The target is an HTH hxlR-type domain-containing protein from an unclassified Candidatus Micrarchaeota archaeon. Domains of this kind are winged helix-turn-helix folds, typically found in transcription regulators.

Target sequence: MLGNNKWRLLQEISRLYVPDILEALQNKPMRFTDLKKICKSQKTLTQRLHSLEDCGMVTTEVHKEKKQKVTVLYTLTQKGKSAIEIAQNVTKLS

The binder is a nanobody, a single antibody domain that reaches its target mainly through three loops, CDR1, CDR2 and CDR3.

Starting nanobody: QVQLQESGGGLVQAGGSLRLSCAASGSISRDNIMGWYRQAPGKEREQVAGIFRRTTTYYADSVKGRFTISRDNDTVYLQMNSLKPEDTAVYYCAAFERLGSSGTYEVKYWGQGTQVTVSS

This is the structural model for those sequences.
């Protein structure tokens, strides 16, 4: 929920846990409980995922299960894939 | 504690449209799913549509392209177009909660239901 400036996406990807979350999602879609291994605070993880969804880097898939249950998986959008690739290239400068 | 109240049901001719609304009272987790189920006489209750938070939607195959779910905070809507007699059922609003910290959600609260009757 950073401001509406030209650096908002960069600021968002730099938040604690976000690069690691995006790297995990690079490998495969993941459930909330899978991502908790990266960000153990349920409140913080929820905030990060909501912000990433709001800025268009992450989306969700909903899979219907038996007995009125559903599973939610988090996935990268094309924007999210591009963003983490750029961030990974930045880490190569050090 | 959450209470769900449906409205908008009624009698309509085949090919017609109805819009259902479901208002929630009390606190619902922002990281939730709300949705619609329906039950015709002699049949099991079946999923119609759901929405995760504000944008991610899913539909039963039998209604895809005809029904649209949407949401404004704790109010969820179901726009039903091109209605058919087989859509006749009691429609229930549902609110899900996540099972602990898993990736699985299940219905925790049900509305009382609203009758939709589609005549031929």
């Amino acid at each position: 929920m950073l401001g509406n400036n030209k650096w908002r996406l960069l600021q968002e990807i730099s938040r604690l846990y976000v690069p690691d979350i995006l790297e995990a999602l690079q490998n495969k879609p993941m459930r909330f409980t899978d991502l908790k291994k990266i960000c153990k605070s349920q409140k913080t993880l929820t905030q990060r995922l909501h912000s990433l969804e709001d800025c268009g880097m992450v989306t969700t898939e909903v899979h219907k299960e038996k007995k009125q249950k559903v599973t939610v998986l988090y996935t990268l959008t094309q924007k999210g894939k591009s963003a983490i690739e750029i961030a990974q290239n930045v880490t190569k400068l050090s | 504690q959450v209470q769900l109240q449906e409205s908008g049901g009624g009698l309509v001719q085949a090919g017609g449209s109805l819009r259902l609304s479901c208002a929630a009272s009390g606190s619902i987790s922002r990281d939730n799913i709300m949705g619609w189920y329906r039950q015709a006489p002699g049949k099991e209750r079946e999923q119609v549509a759901g929405i995760f938070r504000r944008t991610t939607t899913y539909y039963a195959d039998s209604v895809k392209g005809r029904f649209t779910i949407s949401r404004d905070n704790d109010t969820v809507y179901l726009q039903m177009n091109s209605l058919k007699p087989e859509d006749t059922a009691v429609y229930y609003c549902a609110a899900f909660e996540r099972l602990g910290s898993s990736g699985t959600y299940e219905v925790k609260y049900w509305g009382q239901g609203t009758q939709v009757t589609v005549s031929s």

Residues are counted straight along each chain, not by an antibody numbering scheme. Every structure and every binding outcome here is a computed prediction from modeled complexes; nothing has been measured.

The site on the target combines a helical face with neighboring strands. The helices offer F32, T33, Q42, T46, H50 and E53. The strands offer T60, V62, K64, K69, V70, T71 and V72, and the loop between two of them adds K67 and Q68. So there is a greasy patch of valines, a fringe of positive lysines, and one exposed aromatic ring, F32. In the starting model, CDR1 and CDR2 cover much of the valine patch, while CDR3 runs beside the strand around V70 and reaches toward F32.

Each mutant below is built on the reference, meaning the best design so far. Try to answer each question before reading on.

**Mutant 1: D31H, T56P, F96I**

Q: Three binder residues change together. D31 in CDR1 lightly brushes the target's T46, H50 and Y74; T56 in CDR2 hydrogen-bonds to T60 and sits against it; F96 in CDR3 rests on V70. Does the triple mutant have improved predicted binding compared with the reference?

A: No, predicted binding declines sharply, and the starting design remains the reference. The model finds no reliable placement for the mutant, so there are no new contacts to read. Proline cannot replace threonine's side-chain hydrogen bond, which may hurt, but with three mutations at once the blame cannot be assigned.

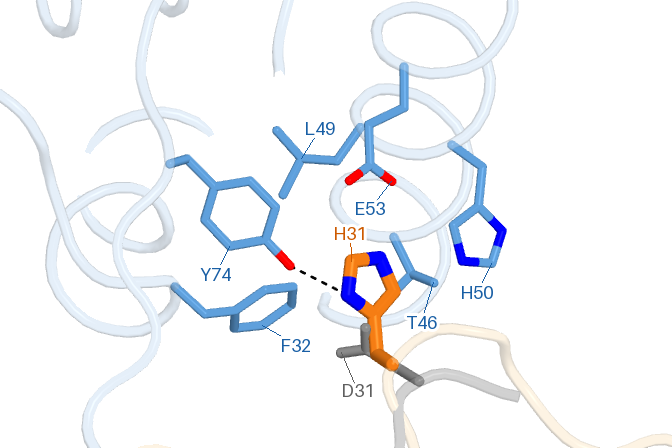
Close-up of D31H near the target's F32, T46, H50 and E53, with the old side chain gray, the new one orange and the target's residues blue. In every panel, a dashed line is a polar contact in that particular model; the description keeps to bonds found in a majority of the models.

**Mutant 2: G100H**

Q: G100 lies in CDR3 and makes no steady contact with the target. Histidine gives this bare position a ring-bearing side chain. How does the G100H mutant fare in the predictions against the reference?

A: It fares better, and G100H is carried into the reference. H100 itself only grazes the target's T33. Elsewhere, the binder's E106 gains a salt bridge with K69, while G103 loses its backbone pairing with V72 and T104 loses its contact with K69. The new charge pairing may help, but these contacts don't fully explain the gain.

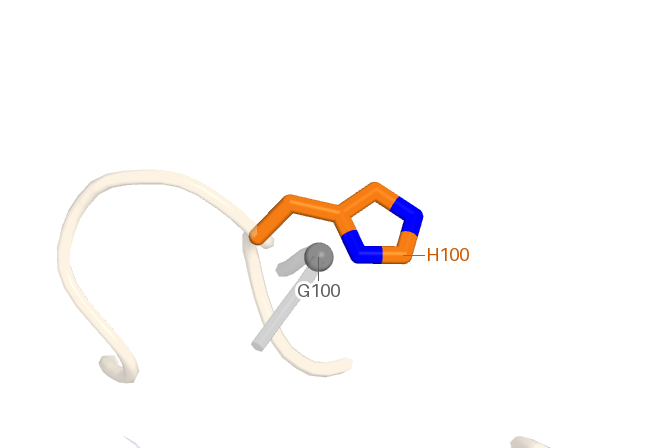
Close-up of G100H in CDR3, with no target residue close enough to be drawn.

**Mutant 3: T56Y**

Q: T56 in CDR2 hydrogen-bonds to the target's T60 and touches both T60 and V62. Tyrosine is much larger and aromatic. Does the T56Y mutant retain, exceed or fall short of the reference's predicted binding?

A: It falls short, and the reference keeps T56. Y56 leans on E53 and T60, but the hydrogen bond to T60 and the contact with V62 are gone. The binder's V107 gains a backbone pairing with Q68, which evidently does not compensate. A likely reason is that the bulkier side chain fits less well beside T60 than compact threonine does.

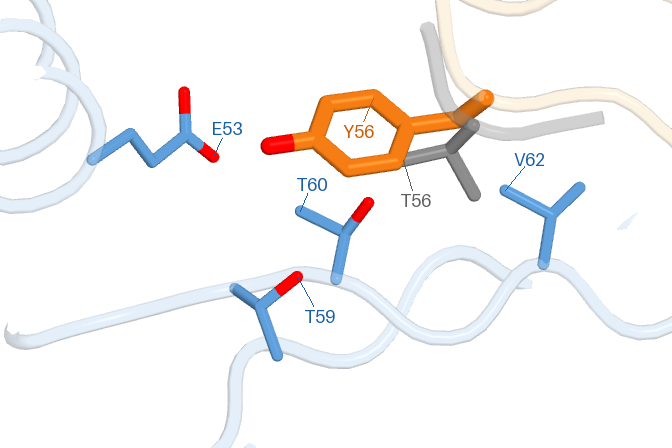
Close-up of T56Y beside the target's E53, T60 and V62.

**Mutant 4: Y58E**

Q: Y58 in CDR2 lies against the target's V62, K64 and V70. Glutamate swaps its ring for a negative charge, with a lysine nearby. Is predicted binding preserved in the Y58E mutant?

A: No, it's greatly reduced, and Y58 stays. E58 keeps only K64 and abandons both valines. T56 now touches E61, and V107 gains backbone and side-chain contact with Q68, without rescuing the design. The likely reason is polarity: an acid may suit the lysine, but it is a poor partner for V62 and V70.

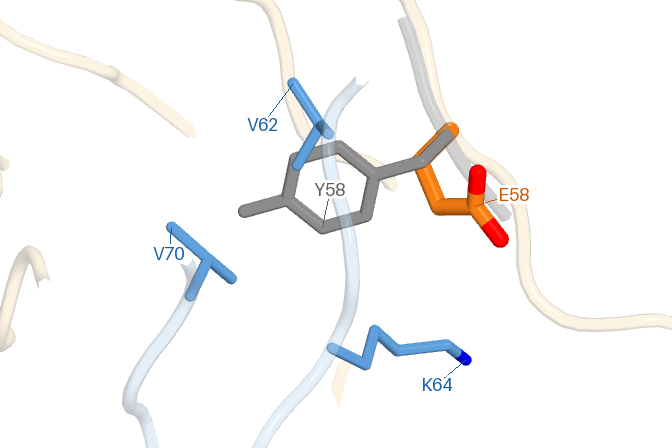
Close-up of Y58E beside the target's V62, K64 and V70.

**Mutant 5: I33T**

Q: I33 in CDR1 is a greasy side chain resting on the target's V70. Threonine is smaller and more polar. Does the I33T mutant improve predicted binding over the reference?

A: No, predicted binding declines, and I33 stays. T33 of the binder makes only faint contact with V70 and V72. Other contacts appear, with R53 forming a salt bridge to the target's D54 and V107 meeting Q68, yet the prediction is still worse. Losing greasy surface against a valine is the probable cause.

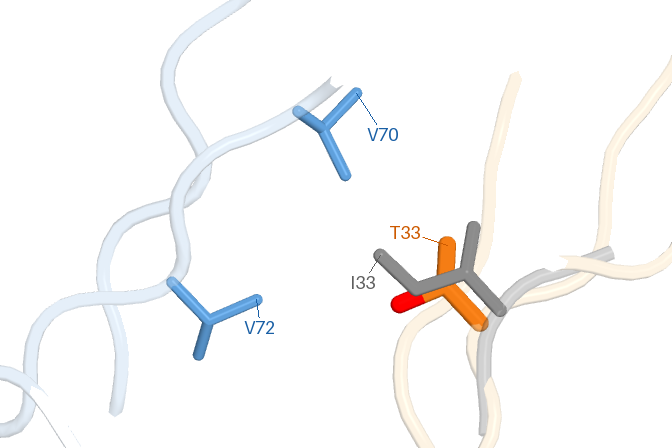
Close-up of I33T beside the target's V70 and V72.

**Mutant 6: Y105H**

Q: Y105 in CDR3 does two jobs: its backbone pairs with the backbone of the target's V70, and its ring covers V70 and V72. Histidine keeps a ring, but a smaller and more polar one. How does the Y105H mutant fare in the predictions?

A: It fares worse, so Y105 stays. H105 keeps the backbone pairing and the contact with V70 but loses V72. I33 shifts from V70 to V72, R98 loses F32, and S102 loses its backbone hydrogen bond to the target's R31. New touches from R53 to E53 and from T56 to E61 don't make up for this. Histidine probably offers too little greasy surface for the two valines.

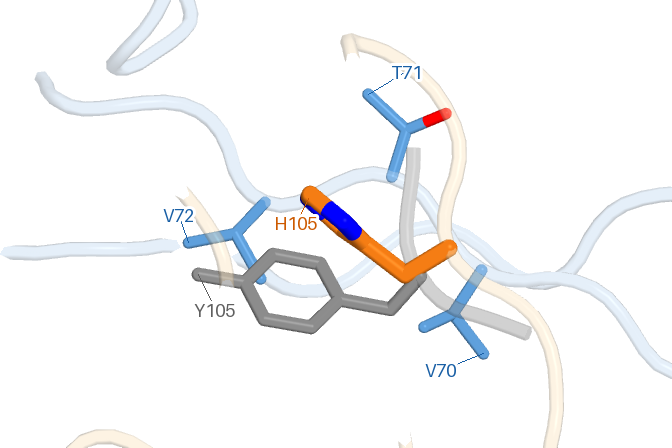
Close-up of Y105H beside the target's V70, T71 and V72.

**Mutant 7: S102T**

Q: S102 in CDR3 uses its backbone to hydrogen-bond to the target's R31. Threonine adds one methyl group to the side chain. Does the S102T mutant retain, exceed or fall short of the reference's predicted binding?

A: It retains it, with no clear difference, and the reference is left unchanged. T102 makes the same backbone hydrogen bond to R31. Since the contact belongs to the backbone, a modest change of side chain likely matters little.

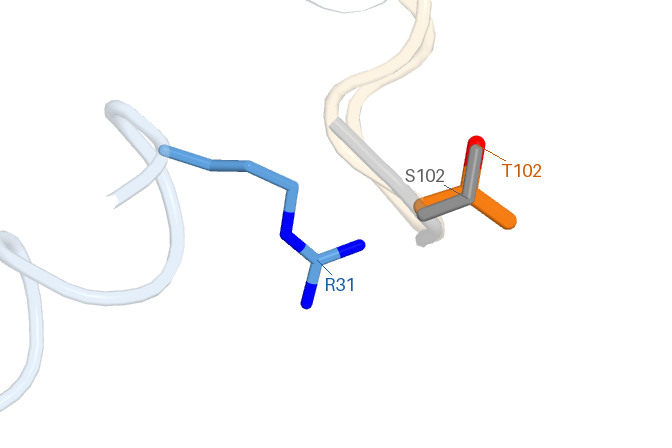
Close-up of S102T beside the target's R31.

**Mutant 8: R98K**

Q: R98 in CDR3 rests against the target's F32. Lysine keeps the positive charge but has a slimmer end. Is predicted binding preserved in the R98K mutant?

A: No, it's reduced, and R98 stays for now. K98 hardly reaches F32, although T104 regains contact with K69. Charge alone does not seem to be what this position needs; lysine probably gives the aromatic ring less surface to rest against.

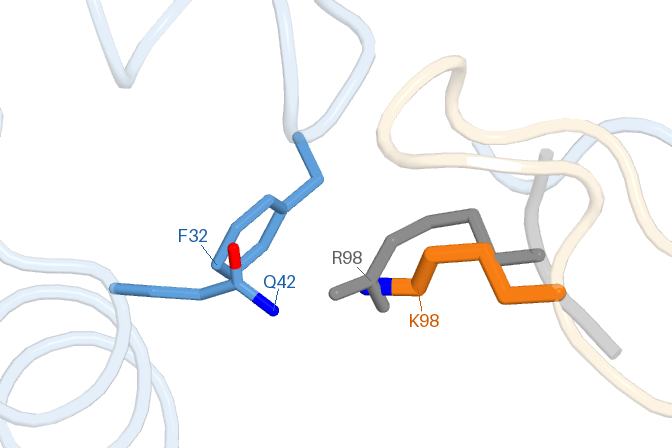
Close-up of R98K beside the target's F32 and Q42.

**Mutant 9: R54K**

Q: R54 in CDR2 makes no steady contact with the target in the current reference. Lysine is another long, positive side chain. Does the R54K mutant have improved predicted binding?

A: No, predicted binding is on a par, and the reference keeps R54. K54 makes no steady contact either. Swapping one positive residue for another where nothing is firmly held would be expected to change little.

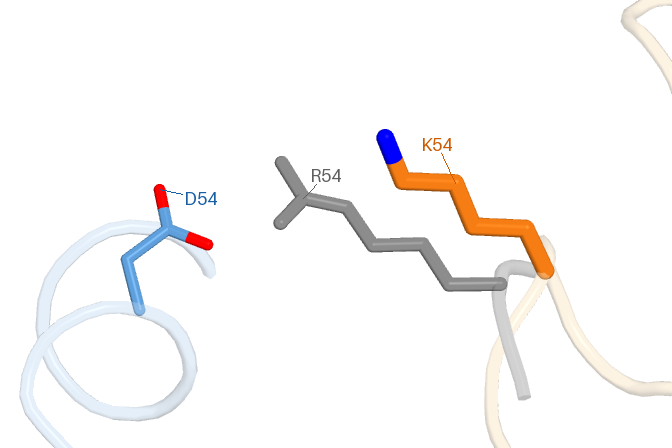
Close-up of R54K near the target's D54.

**Mutant 10: R98Y**

Q: Position 98 returns, with R98 still resting on the target's F32. This time the replacement is tyrosine, which trades the charge for an aromatic ring with a hydroxyl. How does the R98Y mutant fare in the predictions?

A: It fares better, and R98Y joins G100H in the reference. Y98 covers F32 and T33, and its side chain hydrogen-bonds to T33's backbone. Nearby, H100 now touches F32 and hydrogen-bonds to Q42. An aromatic side chain with one polar group likely suits a spot where a ring sits beside exposed backbone.

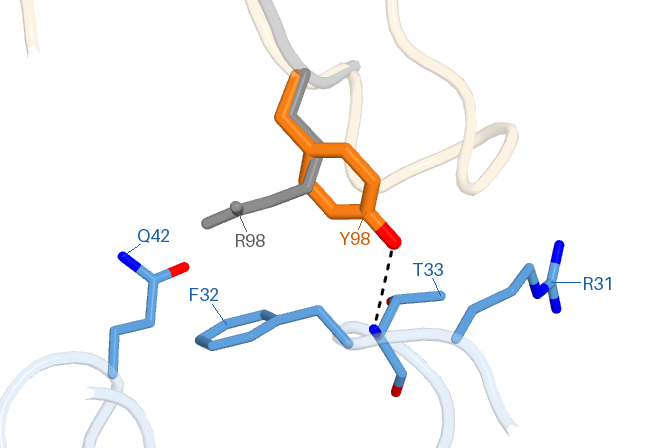
Close-up of R98Y beside the target's R31, F32, T33 and Q42.

**Mutant 11: Y98V, T104V, E106Q**

Q: Three CDR3 residues change. Y98 holds F32 and T33 as just described; T104 lightly brushes the target's K69, V70 and T71; E106 lies against K69 and forms a salt bridge with it. Does this triple mutant retain, exceed or fall short of the reference's predicted binding?

A: It falls short, and none of the three is kept. V98 has no steady contact, V104 settles against K69, and Q106 still touches K69 but without the salt bridge. H100 also loses F32, and I33 loses V70, while T56 gains E61 and V107 gains Q68. Valine lacks both the ring and the hydroxyl of Y98, a plausible cause, though the three effects cannot be separated.

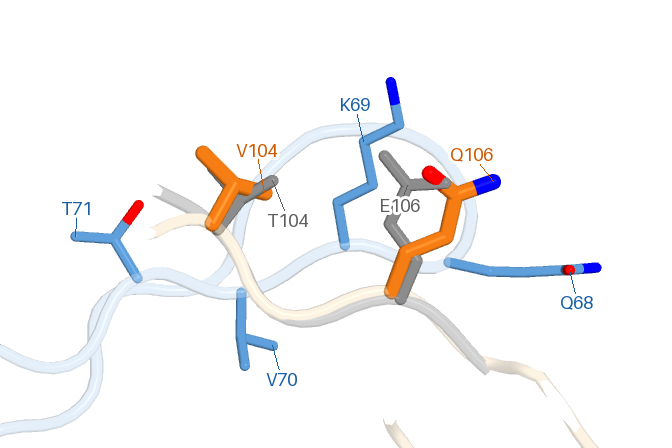
Close-up of T104V and E106Q beside the target's Q68, K69, V70 and T71.

**Mutant 12: F52W, R54E, Y58W**

Q: Three CDR2 residues change. F52 covers the target's T60 and V72; R54 has no steady contact; Y58 covers V62, K64 and V70. Is predicted binding preserved in this mutant?

A: It is preserved and improved, and all three mutations enter the reference. W52 covers T60, V62 and V72 and hydrogen-bonds to T60. E54 still touches nothing steadily, and W58 keeps V62 and K64 but not V70. V107 gains its pairing with Q68, while R53 loses contact with H50, T56 loses its hydrogen bond to T60, and Y59 loses its backbone hydrogen bond to K64. The wider reach of W52 may help, but the credit is shared for now.

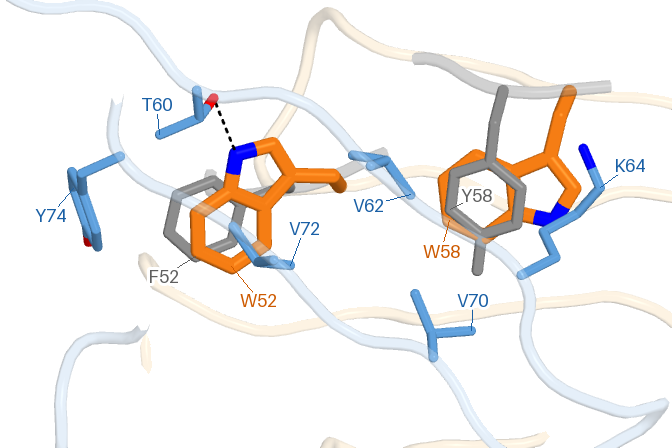
Close-up of F52W and Y58W beside the target's T60, V62, K64, V70 and V72.

**Mutant 13: S101G**

Q: S101 in CDR3 makes no steady contact with the target in the current reference. Glycine removes its side chain altogether. Does the S101G mutant have improved predicted binding?

A: No, predicted binding is on a par, and S101 stays. G101 makes no steady contact either, while D31 of the binder gains a touch on H50. Removing a small side chain that holds nothing is likely to cost little.

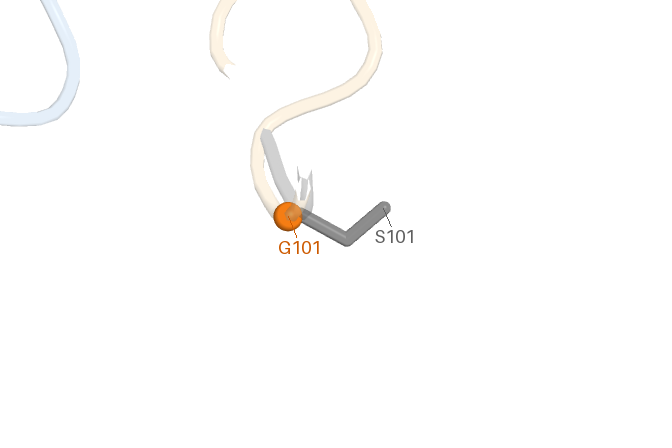
Close-up of S101G in CDR3, with no target residue close enough to be drawn.

**Mutant 14: Y98K, T104V, V107I**

Q: Y98 holds F32 and T33, T104 lies against K69, and V107 pairs with Q68 through its backbone while also touching it. All three CDR3 residues change. How does this mutant fare in the predictions against the reference?

A: It fares far worse, and the reference is unchanged. K98 holds nothing steadily, V104 stays against K69, and I107 touches Q68 but loses the backbone pairing. D31 loses its hydrogen bond to H50, I33 loses V70, and Y37 loses Q68; T56 regains T60 and G103 regains V72. Lysine cannot supply the aromatic contact that Y98 makes, which probably contributes, but the mutations are not tested separately.

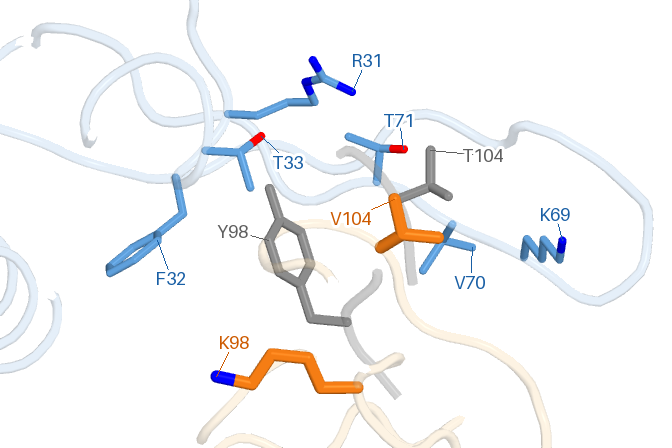
Close-up of Y98K and T104V near the target's F32, T33, K69, V70 and T71.

**Mutant 15: T104E**

Q: T104 in CDR3 lies against the target's K69. Glutamate puts a negative charge near that lysine. Does the T104E mutant retain, exceed or fall short of the reference's predicted binding?

A: It retains it, without a clear gain, so T104 stays. E104 still lies against K69, but the model shows no steady salt bridge. That may be why the added charge brings no visible benefit.

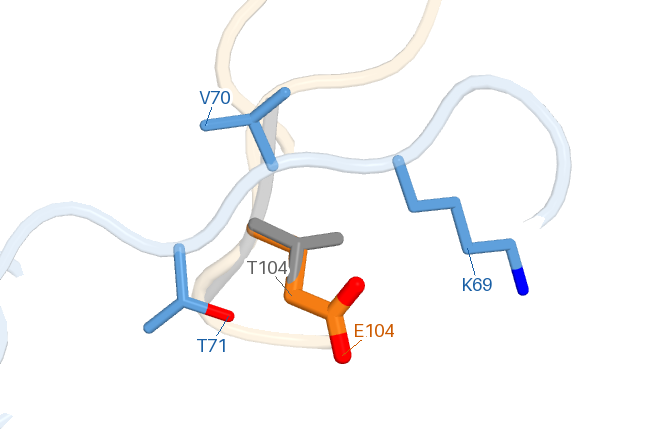
Close-up of T104E beside the target's K69, V70 and T71.

**Mutant 16: W52F**

Q: W52 in CDR2 covers the target's T60, V62 and V72 and hydrogen-bonds to T60. This mutation restores the original phenylalanine while leaving E54 and W58 in place. Is predicted binding preserved?

A: No, it's reduced, and W52 stays. F52 keeps T60 and V72 but loses V62 and the hydrogen bond. T56 regains its own hydrogen bond to T60 but loses V62, R53 regains H50, W58 touches V70, and V107 loses its pairing with Q68. This mutant isolates position 52: beside E54 and W58, tryptophan is favored, probably for its larger ring system and its ability to hydrogen-bond.

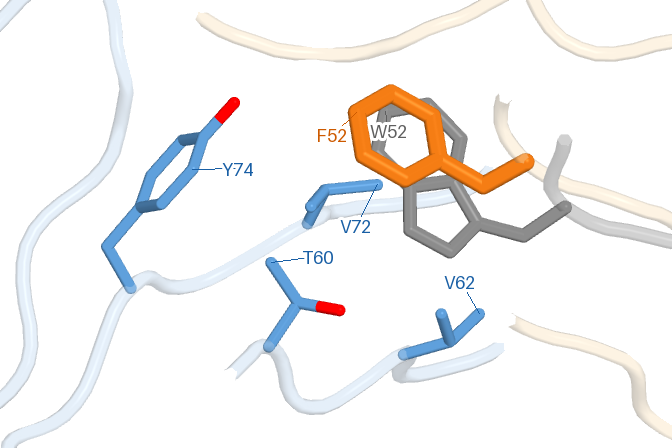
Close-up of W52F beside the target's T60, V62, V72 and Y74.

**Mutant 17: Y105G**

Q: Y105 in CDR3 pairs with V70 through its backbone and covers V70 and V72 with its ring. Glycine keeps a backbone but has no side chain. Does the Y105G mutant improve predicted binding?

A: No, predicted binding declines, and Y105 stays. G105 keeps the backbone pairing, but the cover over both valines is gone. I33 also loses V70, and W52 loses V62 and its hydrogen bond to T60, despite new contacts from R53, T56 and Y98. The backbone pairing alone is apparently not enough; the greasy ring seems to matter too.

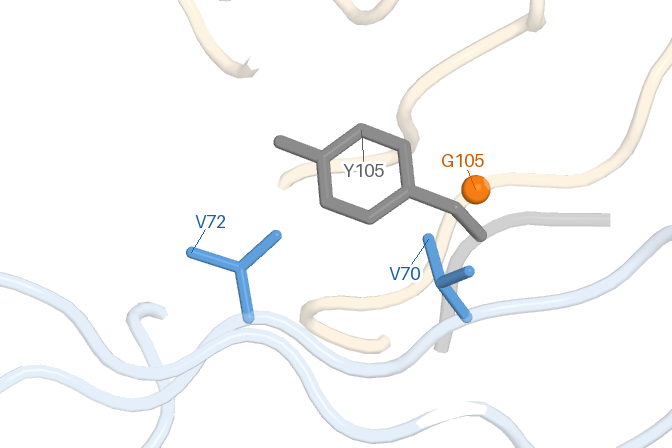
Close-up of Y105G beside the target's V70 and V72.

**What this target wants**

The best design overall is the reference that emerges from mutant 12. It carries G100H, R98Y, F52W, R54E and Y58W, and its predicted binding is far better than the starting design's.

Final nanobody: QVQLQESGGGLVQAGGSLRLSCAASGSISRDNIMGWYRQAPGKEREQVAGIWRETTTWYADSVKGRFTISRDNDTVYLQMNSLKPEDTAVYYCAAFEYLHSSGTYEVKYWGQGTQVTVSS

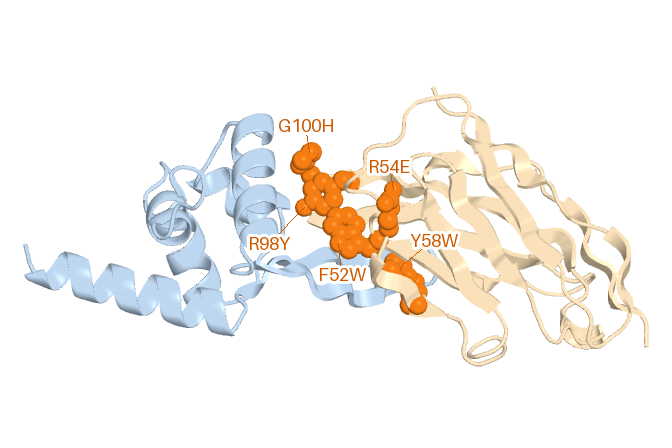
The whole final complex, with the target pale blue, the binder pale orange, and the side chains that differ from the start shown as orange spheres.

The predictions favor a broad, greasy cover over the target's valines. Binder position 33 wants a side chain like isoleucine, and position 105 wants tyrosine, since both histidine and glycine do worse there. Position 52 favors tryptophan over phenylalanine. Position 58 suits a large aromatic: tyrosine serves well and tryptophan sits in the best design, though its own share is untested. Glutamate there is strongly disfavored.

Toward F32 and T33, position 98 favors tyrosine over arginine, and arginine over lysine. Histidine at 100 also helps, for reasons the contacts only partly show. Near T60, compact threonine at 56 is predicted to beat tyrosine.

An acid at 106 is a sensible partner for K69, but its loss is tested only alongside other mutations. Charge near a lysine is no guarantee, as the neutral result at 104 shows. Positions 101 and 102 tolerate small changes, and 54 accepts lysine for arginine; the effect of glutamate at 54 remains unseparated from its companions.

Above all, the predictions advise against trading greasy or aromatic surface over the valines and F32 for small or charged side chains.